# Side-chain swaps in a nanobody against a primase C-terminal 2 domain-containing protein

A loop methionine, just past the end of a helix, is the most distinctive residue of this site on the target, a primase C-terminal 2 domain-containing protein. The binder is a nanobody (VHH), numbered sequentially rather than by an antibody scheme. All structures and binding effects described here are computed predictions, not experimental measurements.

Target sequence: MADDIFTTLDWSEPPKDMSKPLQALWWLKKGEFRVGPEWEKAHNIVQAMEGVQQFDWVHALMHWIEADMGNADYWYRRAGKRRATASVSAEWEHIAAALSEVTKH

Starting binder sequence: QLQLVESGGGLVQAGGSMRLSCAASGTNHNILFGWHRQAPGKQRELVAKILLGLTVYDDSVKGRFTISRDNTKNTVYLQMNSLKVEDTAVYYCAAFDISRPDERYWGQGTQVTVSS

Co-folded model of the target and the binder:
Amino acid sequence: MADDIFTTLDWSEPPKDMSKPLQALWWLKKGEFRVGPEWEKAHNIVQAMEGVQQFDWVHALMHWIEADMGNADYWYRRAGKRRATASVSAEWEHIAAALSEVTKH
Amino acid sequence: QLQLVESGGGLVQAGGSMRLSCAASGTNHNILFGWHRQAPGKQRELVAKILLGLTVYDDSVKGRFTISRDNTKNTVYLQMNSLKVEDTAVYYCAAFDISRPDERYWGQGTQVTVSS
Repeated sequence: MADDIFTTLDWSEPPKDMSKPLQALWWLKKGEFRVGPEWEKAHNIVQAMEGVQQFDWVHALMHWIEADMGNADYWYRRAGKRRATASVSAEWEHIAAALSEVTKH
Repeated sequence: QLQLVESGGGLVQAGGSMRLSCAASGTNHNILFGWHRQAPGKQRELVAKILLGLTVYDDSVKGRFTISRDNTKNTVYLQMNSLKVEDTAVYYCAAFDISRPDERYWGQGTQVTVSS
């Protein structure tokens, strides 16, 4: 589990001290991995810094969520990552764990 | 609401250095800052942008320009080294709240002229 950083999912917005890629993951989990308002909030985050690996990696998962596998593959390649798991939920956990280690200093 | 004021432009010889400053008011943790430039007869283009310490540069300036932010002064800088004549342009500070991407703010622009 990603270090309990997502224990705030009943809040209306992610914790402000969370990194922007983790805030995007927070939105995706809050939106139950469905396309909708939460997905759009995550999308605003990841498209702001296209070319930064952490943002592009989350962007890949977002296209998997909407079943756009062509775009998902594009963003995986840009991030230098591969799909590591068989489901969106498991992939979210994988990415969240990796990004939580990066933000520890 | 967000106000941006650039300073630091002027005339410099090729190979020289110059630092642009952008004083900002009304900032928060969602604000992405950028420097853009517009040369005569060309479209405005992104030079560099910064969000919470993460940076992106146009390929033409990588290794020569550095964007940075001083959070205590709400000021964004563009350090420009190894200047070339083709860097001559009006430089604009830009900002927007990434949660409201349609609301972009621009400074007045500052001229940078690089002479050979």

In the starting model, binder residues L32, K49 and L51 surround that methionine, target M49. Each variant is made from the running best and compared with it.

## K49P

Binder K49, in CDR2, hydrogen-bonds to the backbone of target A48 and rests against M49. Carrying K49P, the binder is predicted to attach less firmly. No reliable pose emerges, but proline cannot donate that hydrogen bond and may also distort the binder's backbone.

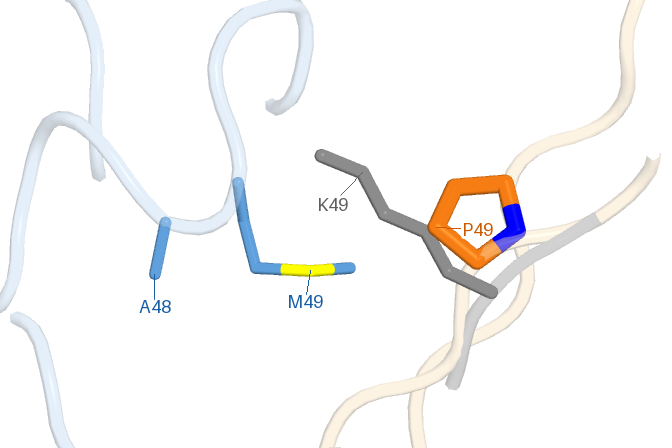
K49P laid onto the earlier pose near target A48 and M49, with the old side chain gray, the new one orange and target residues blue. Each close-up shows one of several predicted models, with close polar atoms joined by dashes; some don't hold up in repeat predictions, and the text doesn't count them.

## P101L

Binder P101, in CDR3, lies against target N44. The P101L variant loses predicted affinity. Its placement is uncertain, though the proline ring may hold CDR3 in a shape that the more flexible leucine does not maintain.

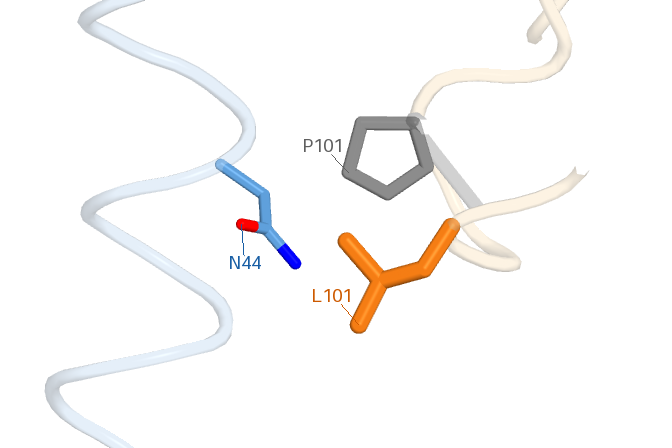
P101L laid onto the earlier pose beside target N44.

## L54R and V56D

In CDR2, binder L54 contacts target F55, while V56 grazes target M49, E50 and V52. With L54R and V56D together, the binder is predicted to underperform the running best. The model cannot place it confidently. Charges may be costly beside these largely nonpolar residues, but neither swap is tested alone.

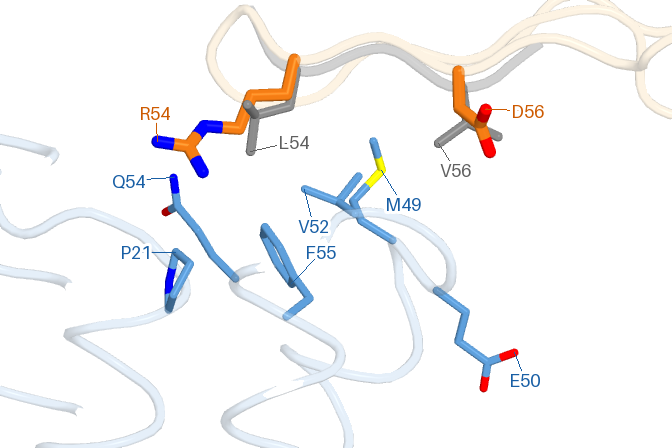
L54R and V56D laid onto the earlier pose near target M49, E50, V52 and F55.

## L54K and S99D

L54K replaces the leucine facing target F55, and S99D replaces a CDR3 serine that brushes target N44. Carrying both, the binder is expected to attach less firmly. Its contacts are unresolved. Lysine may suit the nonpolar patch poorly, although the aspartate could equally be responsible.

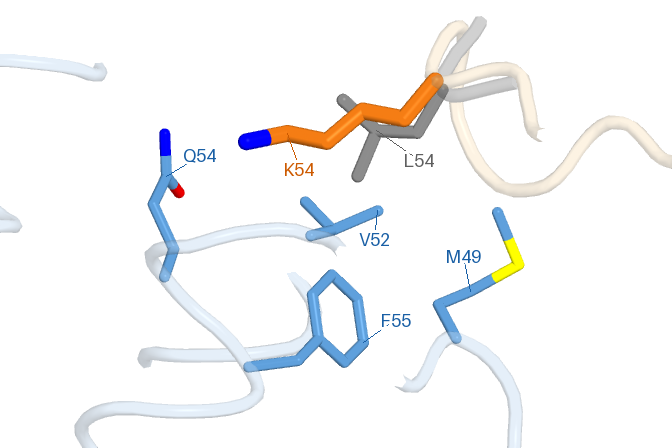
L54K laid onto the earlier pose near target M49, V52, Q54 and F55.

## L51I and L54V

Binder L51 and L54, both in CDR2, meet target M49 and F55, respectively. The variant with L51I and L54V loses computed affinity, so the starting design remains the running best. No dependable pose is available. Both swaps stay hydrophobic but branch closer to the backbone, suggesting that shape or reach matters at one or both positions.

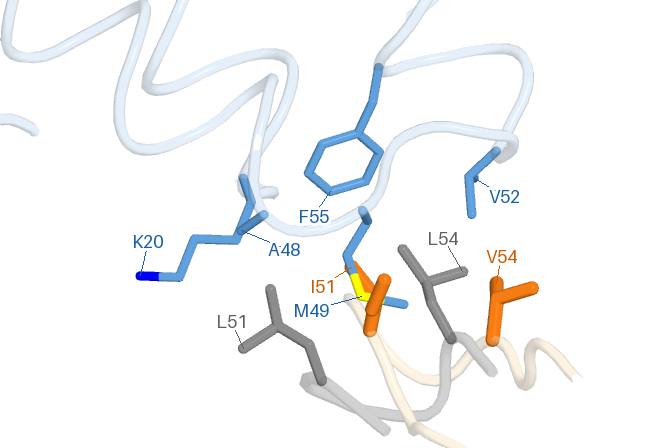
L51I and L54V laid onto the earlier pose near target K20, M49, V52 and F55.

## H29P

Binder H29, in CDR1, leans on target K16. With H29P, the binder outperforms the running best in the model, and the swap is kept. P29 gives up K16 and only skims target K20, so the contacts do not explain the gain. Proline may stiffen CDR1 in a useful conformation.

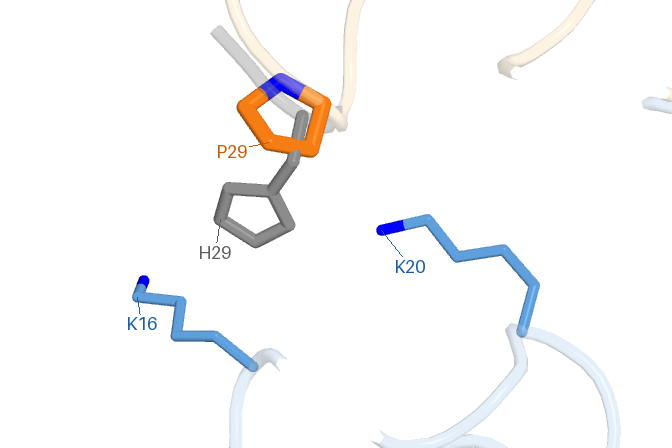
H29P with target K16 and K20.

## L54Y

L54Y puts an aromatic ring in place of the CDR2 leucine that contacts target F55. Carrying it, the binder is predicted to attach more firmly and becomes the running best. Y54 keeps the F55 contact and adds target P21 and V52. The broad ring probably covers this hydrophobic patch more fully than leucine can.

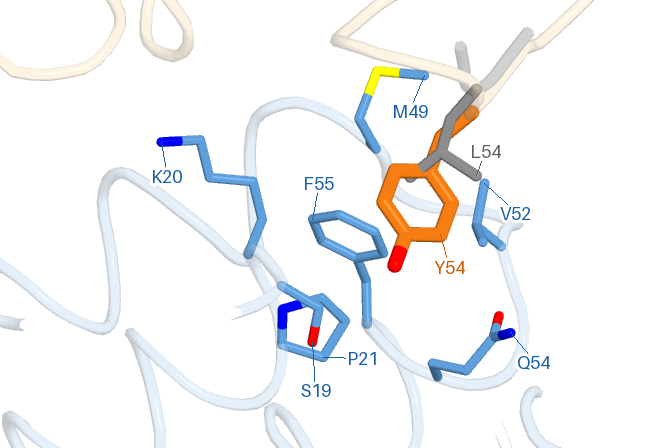
L54Y with target P21, V52, F55 and their neighbors.

## Y54W

Binder Y54 spans target P21, V52 and F55. The Y54W variant roughly keeps its predicted affinity, and tyrosine stays. Tryptophan holds the same partners and also reaches target Q54. The patch appears to accept a larger ring, while the added contact with a polar neighbor brings no evident benefit.

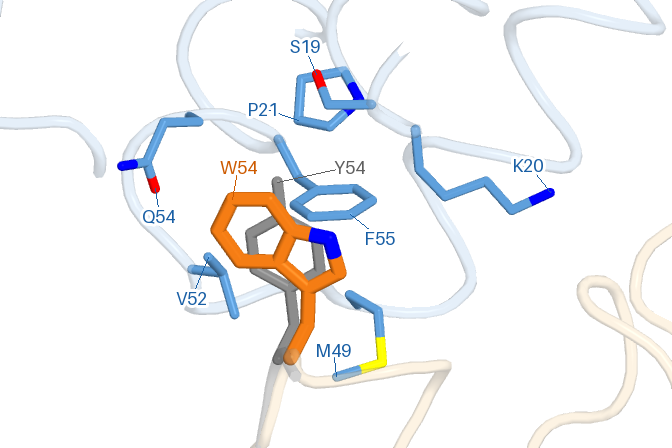
Y54W with target P21, V52, Q54 and F55.

## L32V

Binder L32, in CDR1, presses against target A48 and M49. With L32V, the binder is predicted to outperform the running best, and the swap is carried forward. Valine makes only glancing contact with those residues, but in CDR3, F96 now meets target A48 and I98 gains target N44. The shorter side chain may leave room for CDR3 to settle against the helix.

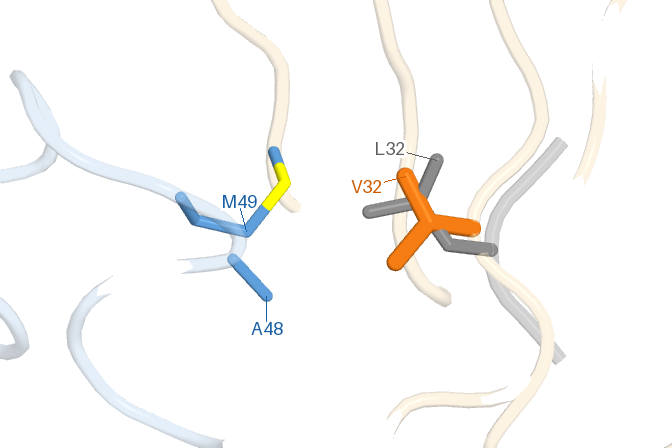
L32V with target A48 and M49.

## I98P

Binder I98, in CDR3, nestles among target K20, N44, I45 and A48. Carrying I98P, the binder is expected to attach far less firmly. P98 retains only the A48 contact. Proline probably lacks the reach to fill this space, and its constrained backbone may also reshape the loop.

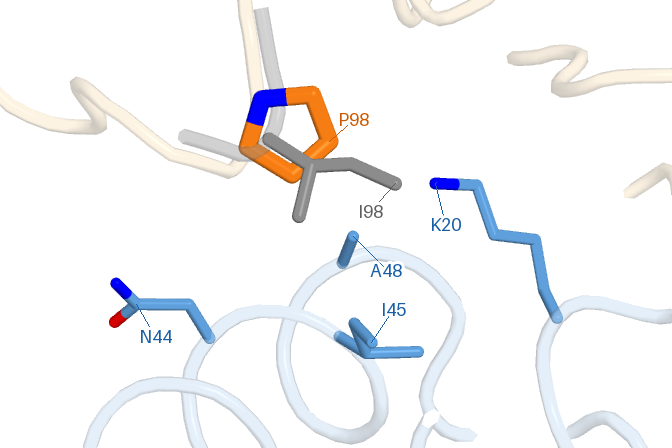
I98P with target K20, N44, I45 and A48.

## K49F

In the running best, binder K49 still bonds to the backbone of target A48 and lies along M49. The K49F variant suffers a large loss of predicted affinity. It has no trustworthy pose. Like proline, phenylalanine lacks a side-chain hydrogen-bond donor, which may account for both losses.

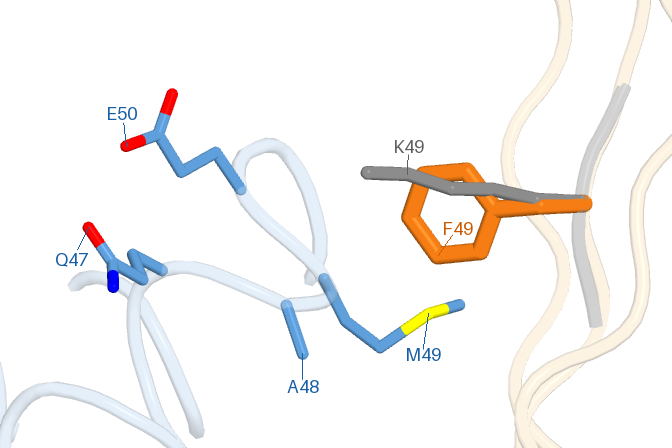
K49F laid onto the earlier pose near target Q47, A48, M49 and E50.

## L51E

Binder L51 now contacts target K20, M49 and F55. With L51E, the binder is predicted to fall far short of the running best. The new contacts cannot be assigned with confidence. Burying a carboxylate beside methionine and phenylalanine probably costs more than any attraction to K20 returns.

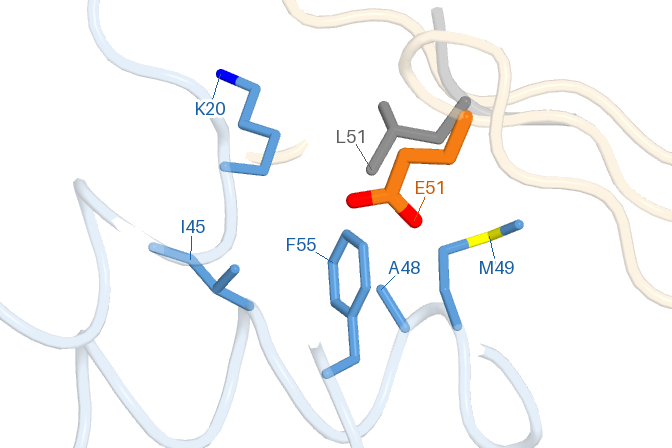
L51E laid onto the earlier pose near target K20, M49 and F55.

## I50V and L52E

In CDR2, binder I50 lightly touches target M49, and L52 rests on target K20. Carrying I50V and L52E, the binder is predicted to attach more firmly, and both swaps join the running best. V50 remains marginal to the interface, whereas E52 stays against K20 and forms a salt bridge with it. That charge pair is a plausible cause, but no variant separates the two swaps.

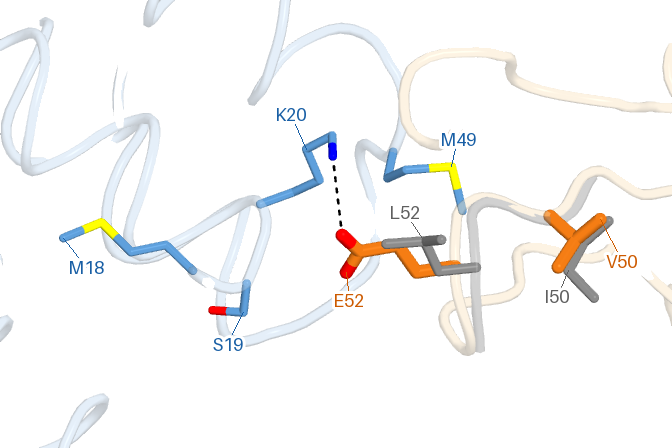
I50V and L52E with target M18, S19, K20 and M49.

## Y54F

Y54F removes the hydroxyl from the binder ring that covers target P21, V52 and F55. The variant keeps about the same computed affinity, and tyrosine is retained. F54 touches the same residues, suggesting that the ring does the work and the hydroxyl adds little.

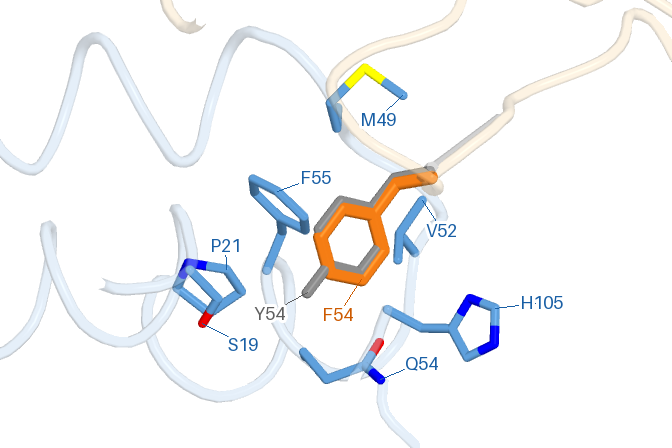
Y54F with target P21, V52, F55 and surrounding residues.

## K49F alongside V50 and E52

K49F is now assessed in the altered CDR2, where binder K49 retains its hydrogen bond to target A48 and its contact with M49. The binder underperforms the running best by a wide predicted margin. Here F49 is modelled against M49, without the backbone bond. Nonpolar contact alone apparently cannot replace what lysine provides.

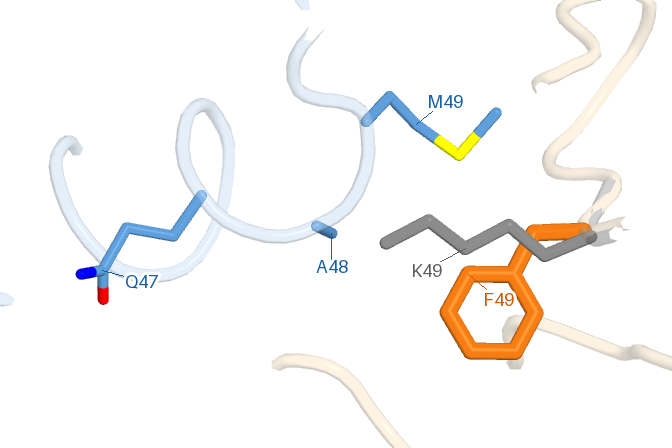
K49F with target Q47, A48 and M49.

## E52D

Binder E52 lies along target K20 and pairs with its charge. Carrying E52D, the binder is expected to attach about as firmly, and glutamate stays. The shorter aspartate keeps the salt bridge but loses the packing, and binder N30 loses its hydrogen bond to K20. The charge pair therefore seems to matter more than side-chain length.

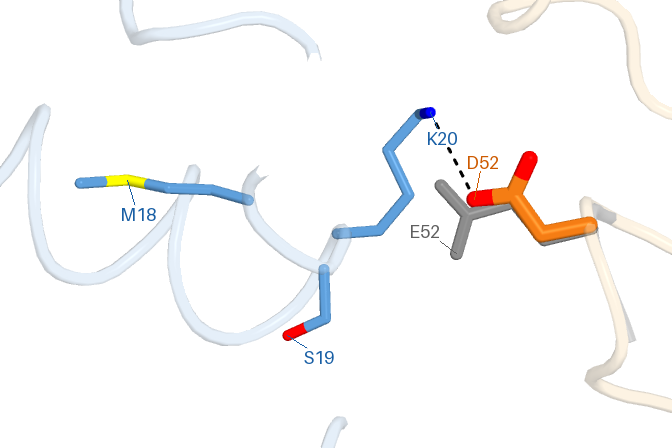
E52D with target M18, S19 and K20.

## H29P, L32V, I50V, L52E and L54Y combined

The best design overall carries these five swaps. It is predicted to bind far better than the starting design, and its interface is modelled with confidence.

Final binder sequence: QLQLVESGGGLVQAGGSMRLSCAASGTNPNIVFGWHRQAPGKQRELVAKVLEGYTVYDDSVKGRFTISRDNTKNTVYLQMNSLKVEDTAVYYCAAFDISRPDERYWGQGTQVTVSS

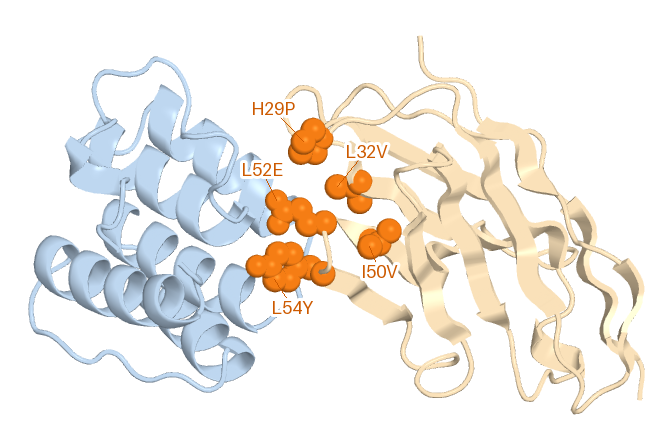
The whole final complex, with the target pale blue, the binder pale orange and side chains that differ from the start as orange spheres.

In this model, CDR2 carries much of the interface. Binder K49, L51 and V56 gather around target M49, while Y54 covers target P21, V52 and F55. Target K20 is a second hub, hydrogen-bonded to binder N30 and the P29 backbone, paired with E52 and flanked by L51 and I98. Binder F96 and P101 meet target A48 and N44, respectively.

The predictions favor a binder with lysine at 49 to reach the target backbone, leucine at 51, and an aromatic ring at 54, where tyrosine, phenylalanine and tryptophan fare alike. Either acidic residue suits position 52, although its benefit is seen only together with V50. They also favor proline at 29, the compact valine at 32, isoleucine at 98 and proline at 101. They argue against proline or phenylalanine at 49, glutamate at 51, proline at 98 and leucine at 101. Positive charge or valine at 54 also looks unfavorable, though that evidence comes only from paired swaps.